# Design review: a nanobody against Variovorax nucleoside 2-deoxyribosyltransferase

Target, nucleoside 2-deoxyribosyltransferase from Variovorax: MPTRPRVYLAGPDVFRPDAAEHFALMAAVCERLGLEALSPFDASINAGTSPHTIYAKNMELLRSAQGVVANLAPFRGAEPDSGTVFEVGVASALGLPVVGYGAKGVGVILVSAATLAPTAEDALQVMAGRLKS

Starting nanobody, numbered sequentially along the chain: QVQLVESGGGLVQAGGSLRLSCAASGFTEDIVLGAWYRQAPGKEREWVAAINVLSGKTRYADSVKGRFTISRDNAKNTVYLQMNSLKPEDTAVYYCNVVDLDEDDKPEHYWGQGTQVTVSA

Backbone model:
């Protein structure tokens, strides 16, 4: 439907000290590949406040996307970020394609809900291939 | 060969303005991102602002929002940083960063030599 398919960028990258820089780069790569990046970081910097408002904006972005690229790297331990895994679950239930990257060892349900790629760039390239007509 | 030529730094009093320029040449493919970083003495280099070359969308570090404006002139392949309402804490060497993608679509960063900005009280 959109001329450039929209891809939601899920991951704990919003907690990085360099989050703004990271999402600027991810958005530029998306655009070069013919995709529009939907960044939860942009929503959080505009909302500025409550967890409920941030959650609502992230769900709005997710529902408007045609796919999800998720950072599944270990976060604060051996497991991926729980918020990211939740968003993968929501995307799967909505029938959206999901490509995860950085996974070290994820459970059976998560590998069934997402295609895995080694890097963010690889994941974006896989997603671009799926969404372009 | 890739070249970045920075200009516009200098000494200015608090509350003043400066405009930095970064002229890029020698790229065989289209650049995807223009950015500015800065490094104050004894501190790590920090990101200041970025502009997506295709969409024109801009992003800023919290410390400079509302005071700095990044822009570009695609015809001249030049990235600008307009710095208004300067504060002594903005004193740093400012570096231009331009990002291109290699043939594997991996980001490749190019850096200028830096230009000194000094803001006196």
């Amino acid at each position: 439907m959109p001329t450039r398919p929209r891809v939601y960028l899920a991951g704990p990258d919003v907690f990085r000290p360099d989050a703004a820089e990271h999402f600027a780069l991810m958005a530029a790569v998306c655009e070069r590949l013919g995709l529009e990046a939907l960044s939860p970081f942009d929503a959080s910097i505009n909302a500025g406040t409550s967890p409920h408002t941030i959650y609502a904006k992230n769900m709005e972005l997710l529902r408007s996307a045609q796919g999800v690229v998720a950072n599944l790297a270990p976060f604060r331990g051996a497991e991926p970020d729980s918020g990211t895994v939740f968003e993968v679950g929501v995307a799967s239930a909505l029938g959206l394609p999901v490509v995860g990257y950085g996974a070290k060892g994820v459970g059976v349900i998560l590998v069934s809900a997402a295609t895995l790629a080694p890097t963010a760039e690889d994941a974006l390239q896989v997603m671009a291939g799926r969404l372009k007509s | 060969q890739v070249q970045l030529v920075e200009s516009g730094g200098g000494l200015v009093q608090a509350g003043g303005s400066l405009r930095l320029s970064c002229a890029a040449s020698g790229f065989t493919e289209d650049i995807v991102l223009g950015a500015w970083y800065r490094q104050a003495p004894g501190k790590e280099r920090e990101w200041v602002a970025a502009i997506n070359v295709l969409s024109g969308k801009t992003r800023y570090a919290d410390s400079v929002k509302g005071r700095f404006t990044i822009s570009r002139d695609n015809a001249k392949n030049t990235v600008y940083l307009q710095m208004n309402s300067l504060k002594p804490e903005d004193t740093a060497v400012y570096y231009c960063n331009v990002v291109d993608l290699d043939e594997d679509d991996k980001p490749e960063h190019y850096w200028g030599q830096g230009t000194q900005v000094t803001v006196s009280a």

All structures and binding effects here are computed estimates that would need confirming by experiment.

## K106R + H109K

Mutant K106R + H109K diminished predicted binding to the target. In the starting binder's CDR3, Lys106 had no stable contact and His109 only grazed the target's Leu25. The mutant could not be placed reliably on the target, and such marginal contacts did not explain why. The starting design remained the incumbent.

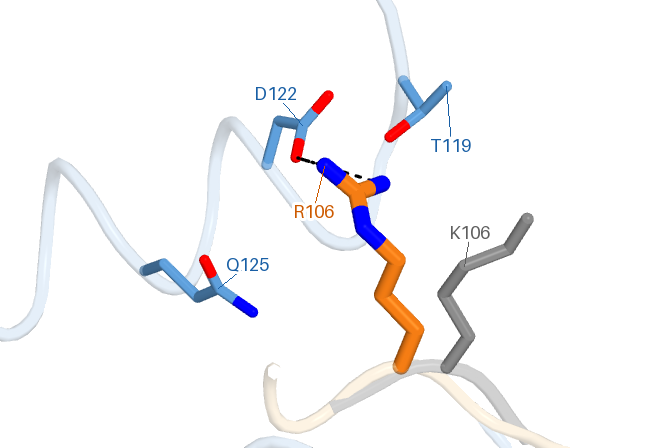
K106R near target Thr119, Asp122 and Gln125, with the old side chain in gray, the new one in orange and target residues in blue. These views use one predicted model apiece and draw its polar contacts as dashes; the text goes by what most predictions agree on, which may be fewer bonds.

## D30N + D105N + P107T

D30N + D105N + P107T gave a better predicted binder. In CDR1, Asp30 had only brushed the target's Arg32, whereas Asn30 hydrogen-bonded to it. In CDR3, Asp105 had skirted target Leu33, Glu121 and Gln125, while Asn105 packed against Gln125 and formed a hydrogen bond there. Pro107 had rested on target Leu25 and Glu121; Thr107 kept the Glu121 packing and added a hydrogen bond to it.

Elsewhere, binder Leu54 gained packing on target Arg32 and binder Val99 on target Leu25, although binder Lys57 lost its salt bridge to target Asp42. Neutral hydrogen-bond donors plausibly suited the acidic surroundings of Glu121 better than a carboxylate or a proline, but no swap was tested alone. All three were carried forward.

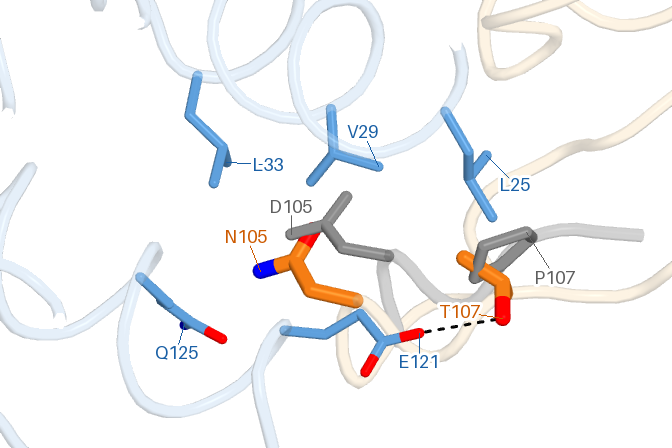
P107T and D105N with target Leu25, Val29, Leu33, Glu121 and Gln125.

## N52D + D104G + H109R

In the N52D + D104G + H109R mutant, predicted recognition of the target was poorer than in the incumbent. Asn52 in CDR2 had packed on the target's Ala28 and hydrogen-bonded to its Glu31. In CDR3, Asp104 lay at the fringe of target Asp122 and Gln125, and His109 at the fringe of Leu25. No dependable binding mode emerged to show which swap mattered, and the mutant was dropped.

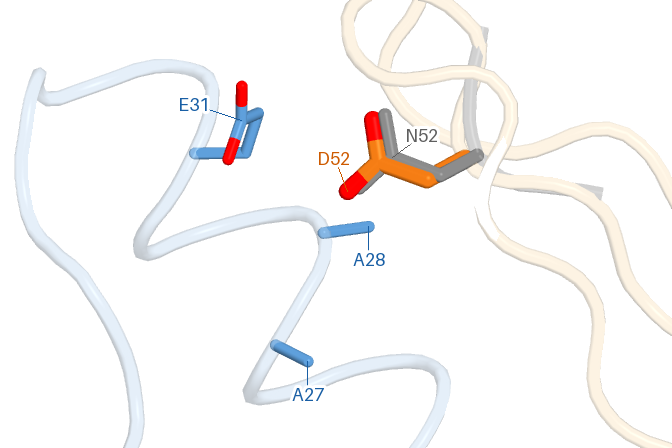
N52D beside target Ala27, Ala28 and Glu31.

## N30L + S55A + K57S

For N30L + S55A + K57S, computed binding was much lower. Binder Asn30 had hydrogen-bonded to target Arg32, and Ser55 in CDR2 to target Glu31, while Lys57 was by then only loosely near target Asp42. Leucine and alanine side chains cannot form hydrogen bonds, so lost polar anchoring was a reasonable suspect, though the mutant's placement was too uncertain to confirm it. The incumbent stayed.

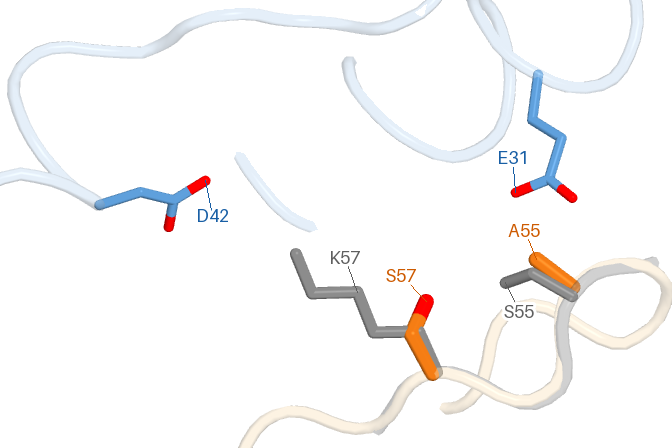
S55A and K57S with target Glu31 and Asp42, the mutant overlaid on the earlier design's pose.

## R59I + D104E + K106N

Once R59I + D104E + K106N was in place, the binder was predicted to hold the target more loosely. Arg59 in CDR2 had packed on target Ala24 and formed a salt bridge with Asp42; the shorter, uncharged Ile59 merely skimmed Ala20 and Ala24. Binder Lys106, which in this incumbent paired with target Asp122, gave way to an asparagine with no lasting contact. Glu104 stayed peripheral, near target Gln125.

Binder Asn30 gained packing on target Arg32, but this apparently did not offset the lost charge pairs. The swaps were discarded.

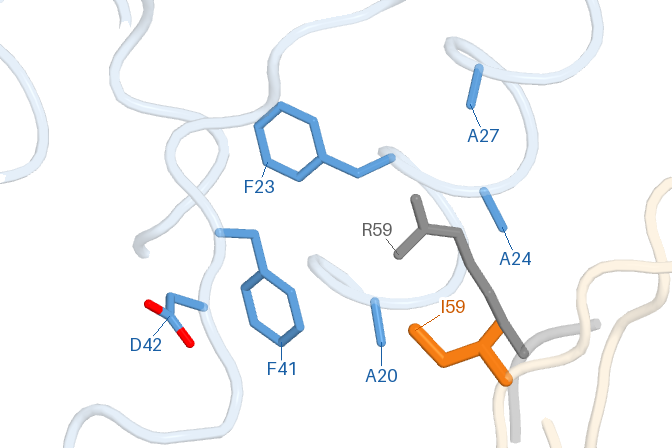
R59I among target Ala20, Phe23, Ala24, Ala27, Phe41 and Asp42.

## N52D + R59Y + D104Q

Set against N52D + R59Y + D104Q, the incumbent was still the better predicted binder. Asp52 kept the packing on target Ala28 but lost the hydrogen bond to Glu31. Tyr59 likewise kept target Ala24 but could not reproduce the salt bridge to Asp42, and Gln104 hardly reached target Gln125.

Packing also fell away between binder Leu33 and target Ala28, framework Tyr37 and target Glu21, and binder Leu54 and target Arg32. This suggested a general loosening beyond the swapped positions, and nothing was kept.

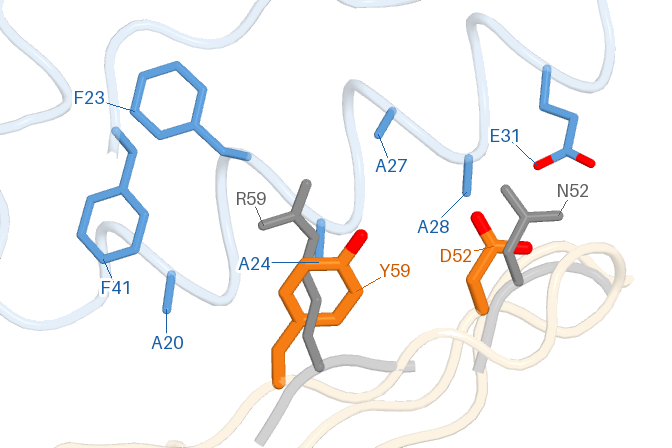
R59Y and N52D with target Ala20, Phe23, Ala24, Ala27, Ala28, Glu31 and Phe41.

## N52D + H109R

Mutant N52D + H109R sharply diminished predicted binding and was set aside. It gave up Asn52's hydrogen-bond donor beside target Glu31 and put a long cation where His109 had grazed target Leu25. With no trustworthy complex, the size of the drop went unexplained, as did the milder loss when D104G had accompanied the same pair.

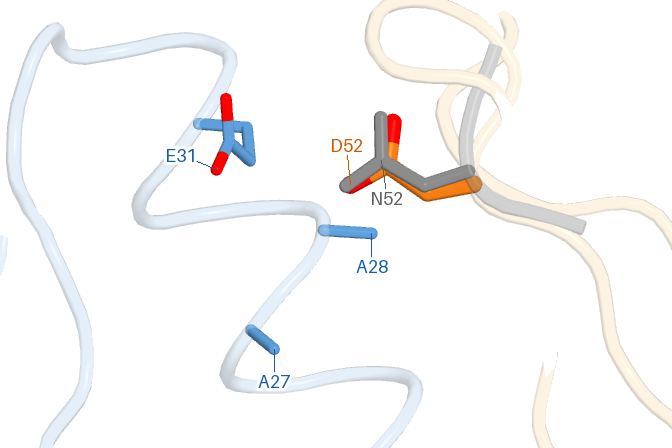
N52D next to target Ala27, Ala28 and Glu31.

## V32I + N52D

V32I + N52D produced a better binder in the prediction. In CDR1, Val32 had packed on the target's Ala28 and Arg32, and the slightly larger Ile32 also reached Val29. Asp52 packed on target Ala28 and Glu31, without asparagine's hydrogen bond. Binder Ser55 traded a hydrogen bond to Glu31 for packing, and binder Asn105 shifted its hydrogen bond from target Gln125 to the backbone of Glu121, on which it also packed.

Fuller nonpolar coverage of the target helix was a plausible source of the gain, since N52D had so far appeared only in weaker mutants. V32I was never isolated, however, and both swaps entered the new incumbent.

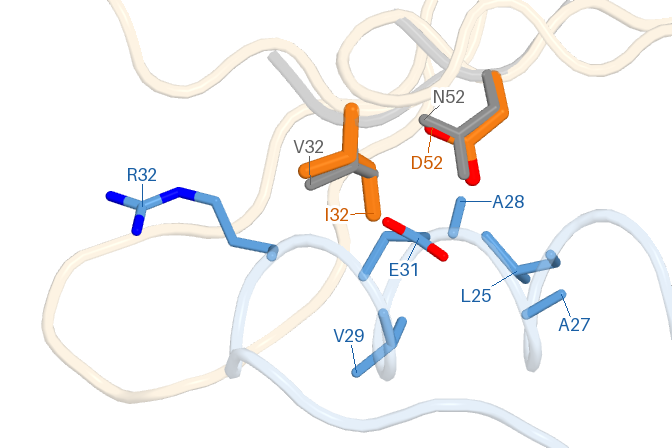
V32I and N52D with target Leu25, Ala27, Ala28, Val29, Glu31 and Arg32.

## R59I + L101D

In the R59I + L101D mutant, modelled recognition of the target was far poorer than in the incumbent. Binder Arg59 had lain against target Phe23 and Ala24 while pairing with Asp42, and Leu101 in CDR3 had packed on target Arg32. An aspartate might seem a natural partner for that arginine, but it sacrificed nonpolar surface just as isoleucine removed the salt bridge. Either loss could have contributed. The mutant had no convincing pose and was rejected.

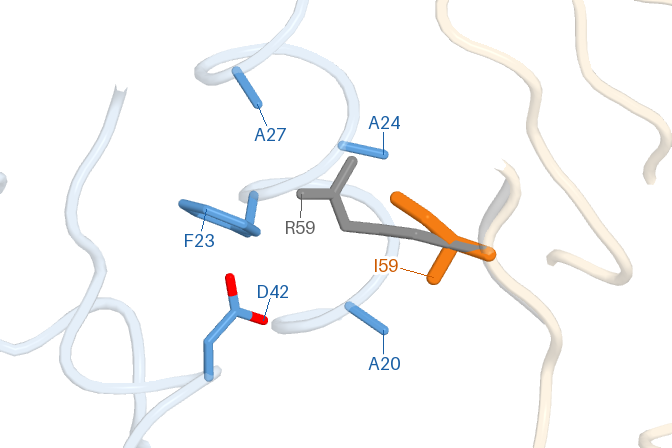
R59I with target Ala20, Phe23, Ala24, Ala27 and Asp42, the mutant superimposed on the earlier design's pose.

## D52H + S55N

For D52H + S55N, predicted binding was far lower. Asp52 had packed on target Ala28 and Glu31, whereas His52 packed on Ala27 and Ala28 and hydrogen-bonded to the backbone of Ala24. Asn55 kept serine's packing on target Glu31 and added a hydrogen bond. Across the interface, binder Asn105 left target Glu121 and bonded to Gln125 again.

The new contacts looked reasonable and did not account for so large a loss, a caution against judging a design by its hydrogen bonds alone. The incumbent was retained.

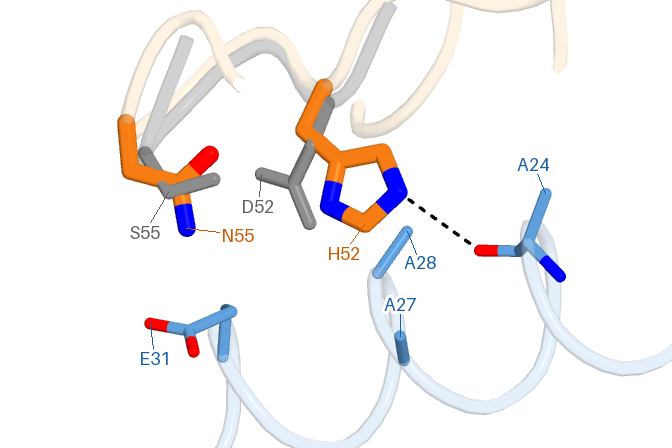
D52H and S55N with target Ala24, Ala27, Ala28 and Glu31.

## L33G + N105Y

With L33G + N105Y introduced, the binder was expected to bind much more loosely. Its Leu33 in CDR1 had covered target Ala24, Leu25 and Ala28, a nonpolar patch that glycine has no side chain to fill. Tyrosine put a bulky ring where the compact Asn105 had met the backbone of target Glu121. Both were plausible liabilities, but no reliable complex was available to separate them, and neither was kept.

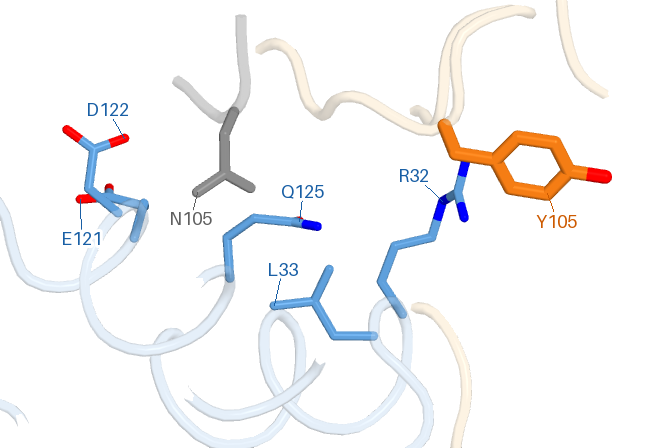
N105Y near target Arg32, Leu33, Glu121, Asp122 and Gln125, the mutant laid over the earlier design's pose.

## N105R + T107Y

Against N105R + T107Y, the incumbent remained by far the better predicted binder. Its Asn105 and Thr107 both packed on and hydrogen-bonded to target Glu121. Arginine offered a complementary charge and tyrosine retained a hydroxyl, yet the mutant found no credible placement. Both replacements are much larger, which suggested that close fit mattered more here than charge alone.

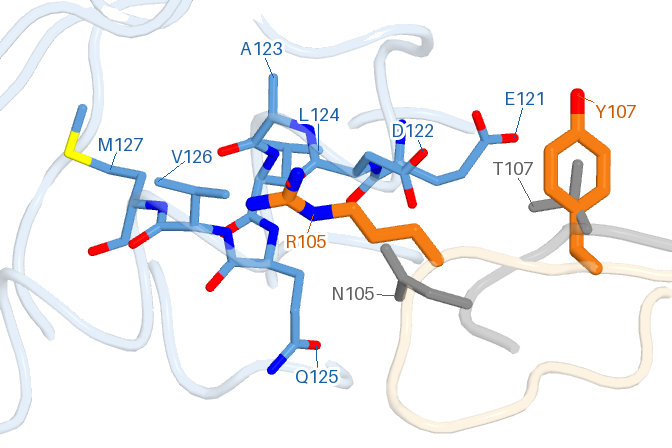
N105R and T107Y beside the target stretch from Glu121 to Met127, the mutant overlaid on the earlier design's pose.

## D52F + L54M + S55T

Mutant D52F + L54M + S55T greatly diminished computed binding. All three CDR2 residues had packed on target Glu31, with Asp52 also on Ala28 and Leu54 on Arg32. An aromatic ring at 52 and an extra methyl at 55 may have crowded the loop against the helix, while methionine changed the shape at 54. The pose was too uncertain to test that reading, and the incumbent stood.

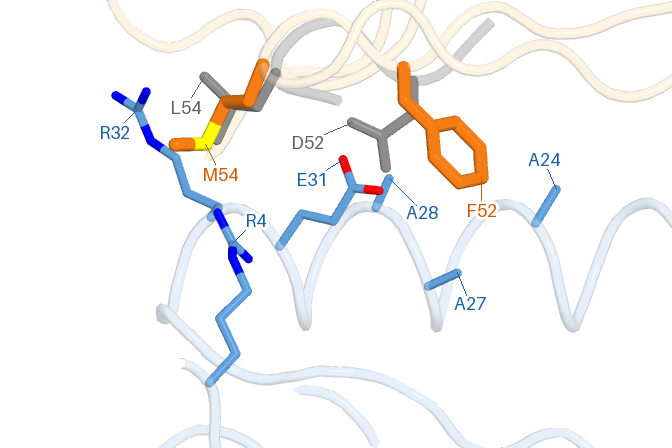
D52F and L54M with target Arg4, Ala24, Ala27, Ala28, Glu31 and Arg32.

## S55D + L101I

S55D + L101I made a much worse predicted binder and was dropped. Binder Ser55 had sat against target Glu31, where an aspartate could bring charge repulsion, especially with Asp52 already nearby. Isoleucine preserved the nonpolar character of Leu101, which had packed on target Arg32, but moved its branch toward the backbone. Without a well-defined complex, even that conservative swap could not be cleared.

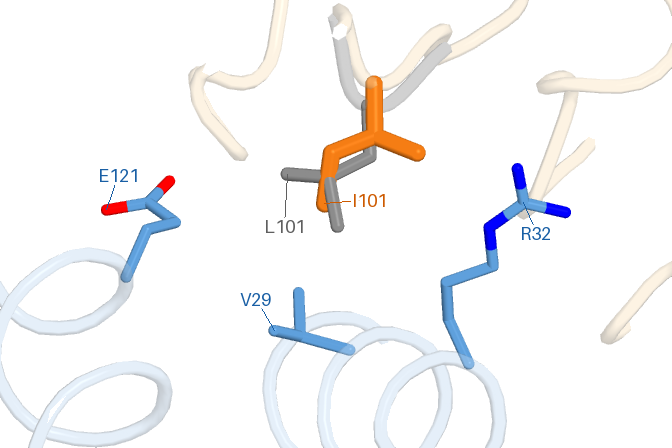
L101I with target Val29, Arg32 and Glu121.

## D52N + V99T

In the D52N + V99T mutant, predicted recognition fell below that of the incumbent. The restored Asn52 packed on target Ala28, but neither kept aspartate's packing on Glu31 nor recovered its own earlier hydrogen bond. Binder Ser55 also lost its packing on Glu31. In CDR3, Thr99 still lay on target Leu25 as valine had, though with a polar hydroxyl in place of a methyl.

Either the retreat from Glu31 or the poorer match to Leu25 could have been responsible. Asp52 and Val99 were retained.

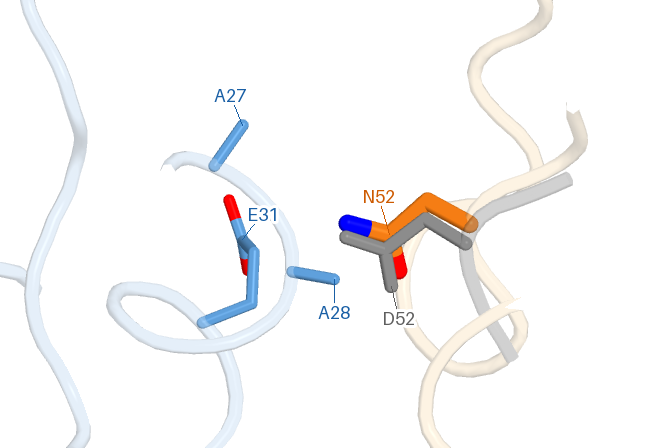
D52N beside target Ala27, Ala28 and Glu31.

## D100E + H109R

For D100E + H109R, predicted binding was higher. Position 100 in CDR3 made no consistent target contact as either aspartate or glutamate. Arg109, however, replaced histidine's glancing contact at target Leu25 with a salt bridge to Glu21. Binder Asn105 also gained hydrogen bonds to target Asp122 and Gln125.

The salt bridge was the most visible explanation, but H109R had earlier appeared in weaker mutants. Its value may have depended on Ile32 or on an indirect effect of Glu100 on the loop. Both swaps were carried forward.

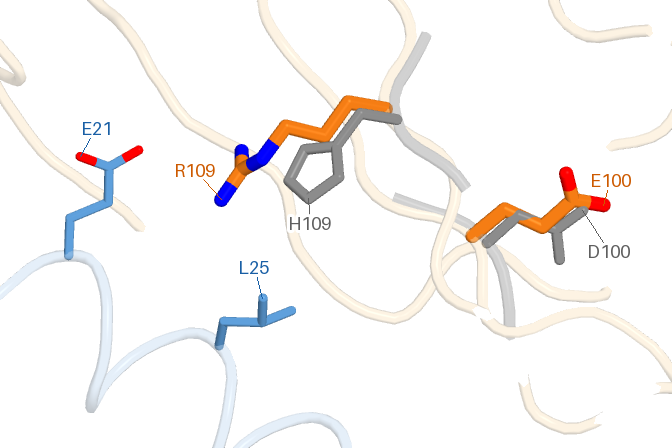
H109R and D100E with target Glu21 and Leu25.

## I32D + R59Y + L101N

Once I32D + R59Y + L101N was applied, the binder was predicted to bind far more loosely. Its Ile32 had covered target Ala28, Val29 and Arg32, Leu101 had also packed on Arg32, and Arg59 had rested on Ala24 and paired with Asp42. Making both aliphatic residues polar while removing that charge probably undermined several supports together, although no secure pose showed it. The incumbent was unchanged.

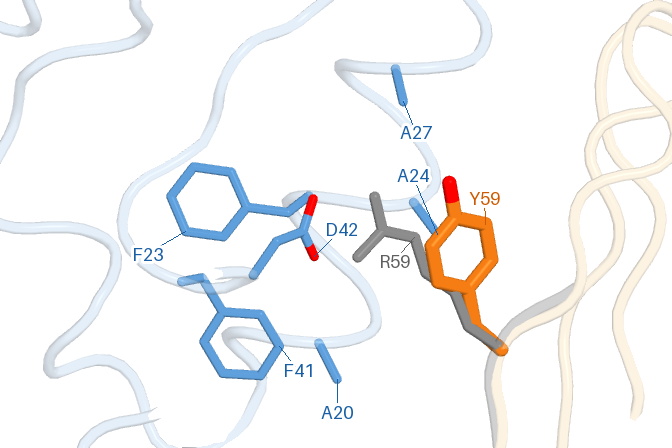
R59Y with target Ala20, Phe23, Ala24, Ala27, Phe41 and Asp42, the mutant superimposed on the earlier design's pose.

## The final design

The best design carried D30N + V32I + N52D + D100E + D105N + P107T + H109R. It was predicted to bind far better than the starting nanobody, with moderate confidence in the modelled interface.

Final sequence: QVQLVESGGGLVQAGGSLRLSCAASGFTENIILGAWYRQAPGKEREWVAAIDVLSGKTRYADSVKGRFTISRDNAKNTVYLQMNSLKPEDTAVYYCNVVELDEDNKTERYWGQGTQVTVSA

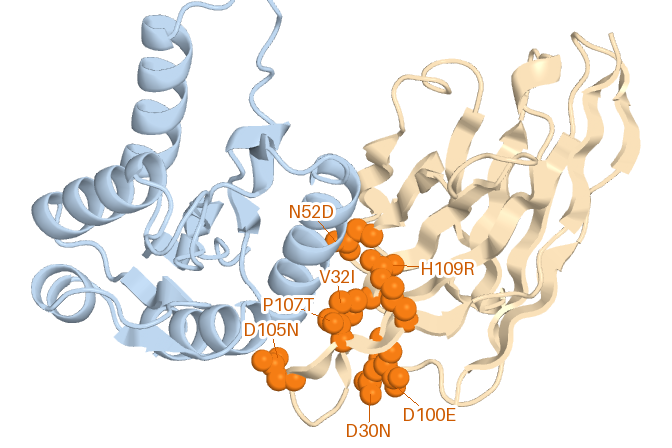
The whole final complex, with the target in pale blue, the binder in pale orange and side chains that differ from the start as orange spheres.

## What the target asks of a binder

The predictions favored nonpolar coverage of the target's helical face at Ala24, Leu25, Ala28, Val29 and Arg32, supplied by binder Ile32, Leu33, Leu54, Val99 and Leu101. Framework Trp47 packed on target Ala20 and Glu21, and Tyr37 hydrogen-bonded to Glu21; neither was varied.

Around that core, they favored long, positive side chains reaching target carboxylates: Arg59 to Asp42 and, in the final background, Arg109 to Glu21. Compact, neutral polar residues served elsewhere, with Asn30 at target Arg32, Asn105 at Glu121, Asp122 and Gln125, and Thr107 at Glu121. Small side chains, Asp52 and Ser55, fitted beside target Glu31.

The predictions argued against replacing Arg59, adding bulk at binder positions 52, 55, 105 or 107, and stripping nonpolar surface from 32, 33, 99 or 101. Every mutant combined swaps, so these preferences remain inferences, and both N52D and H109R appeared in stronger or weaker designs depending on their partners.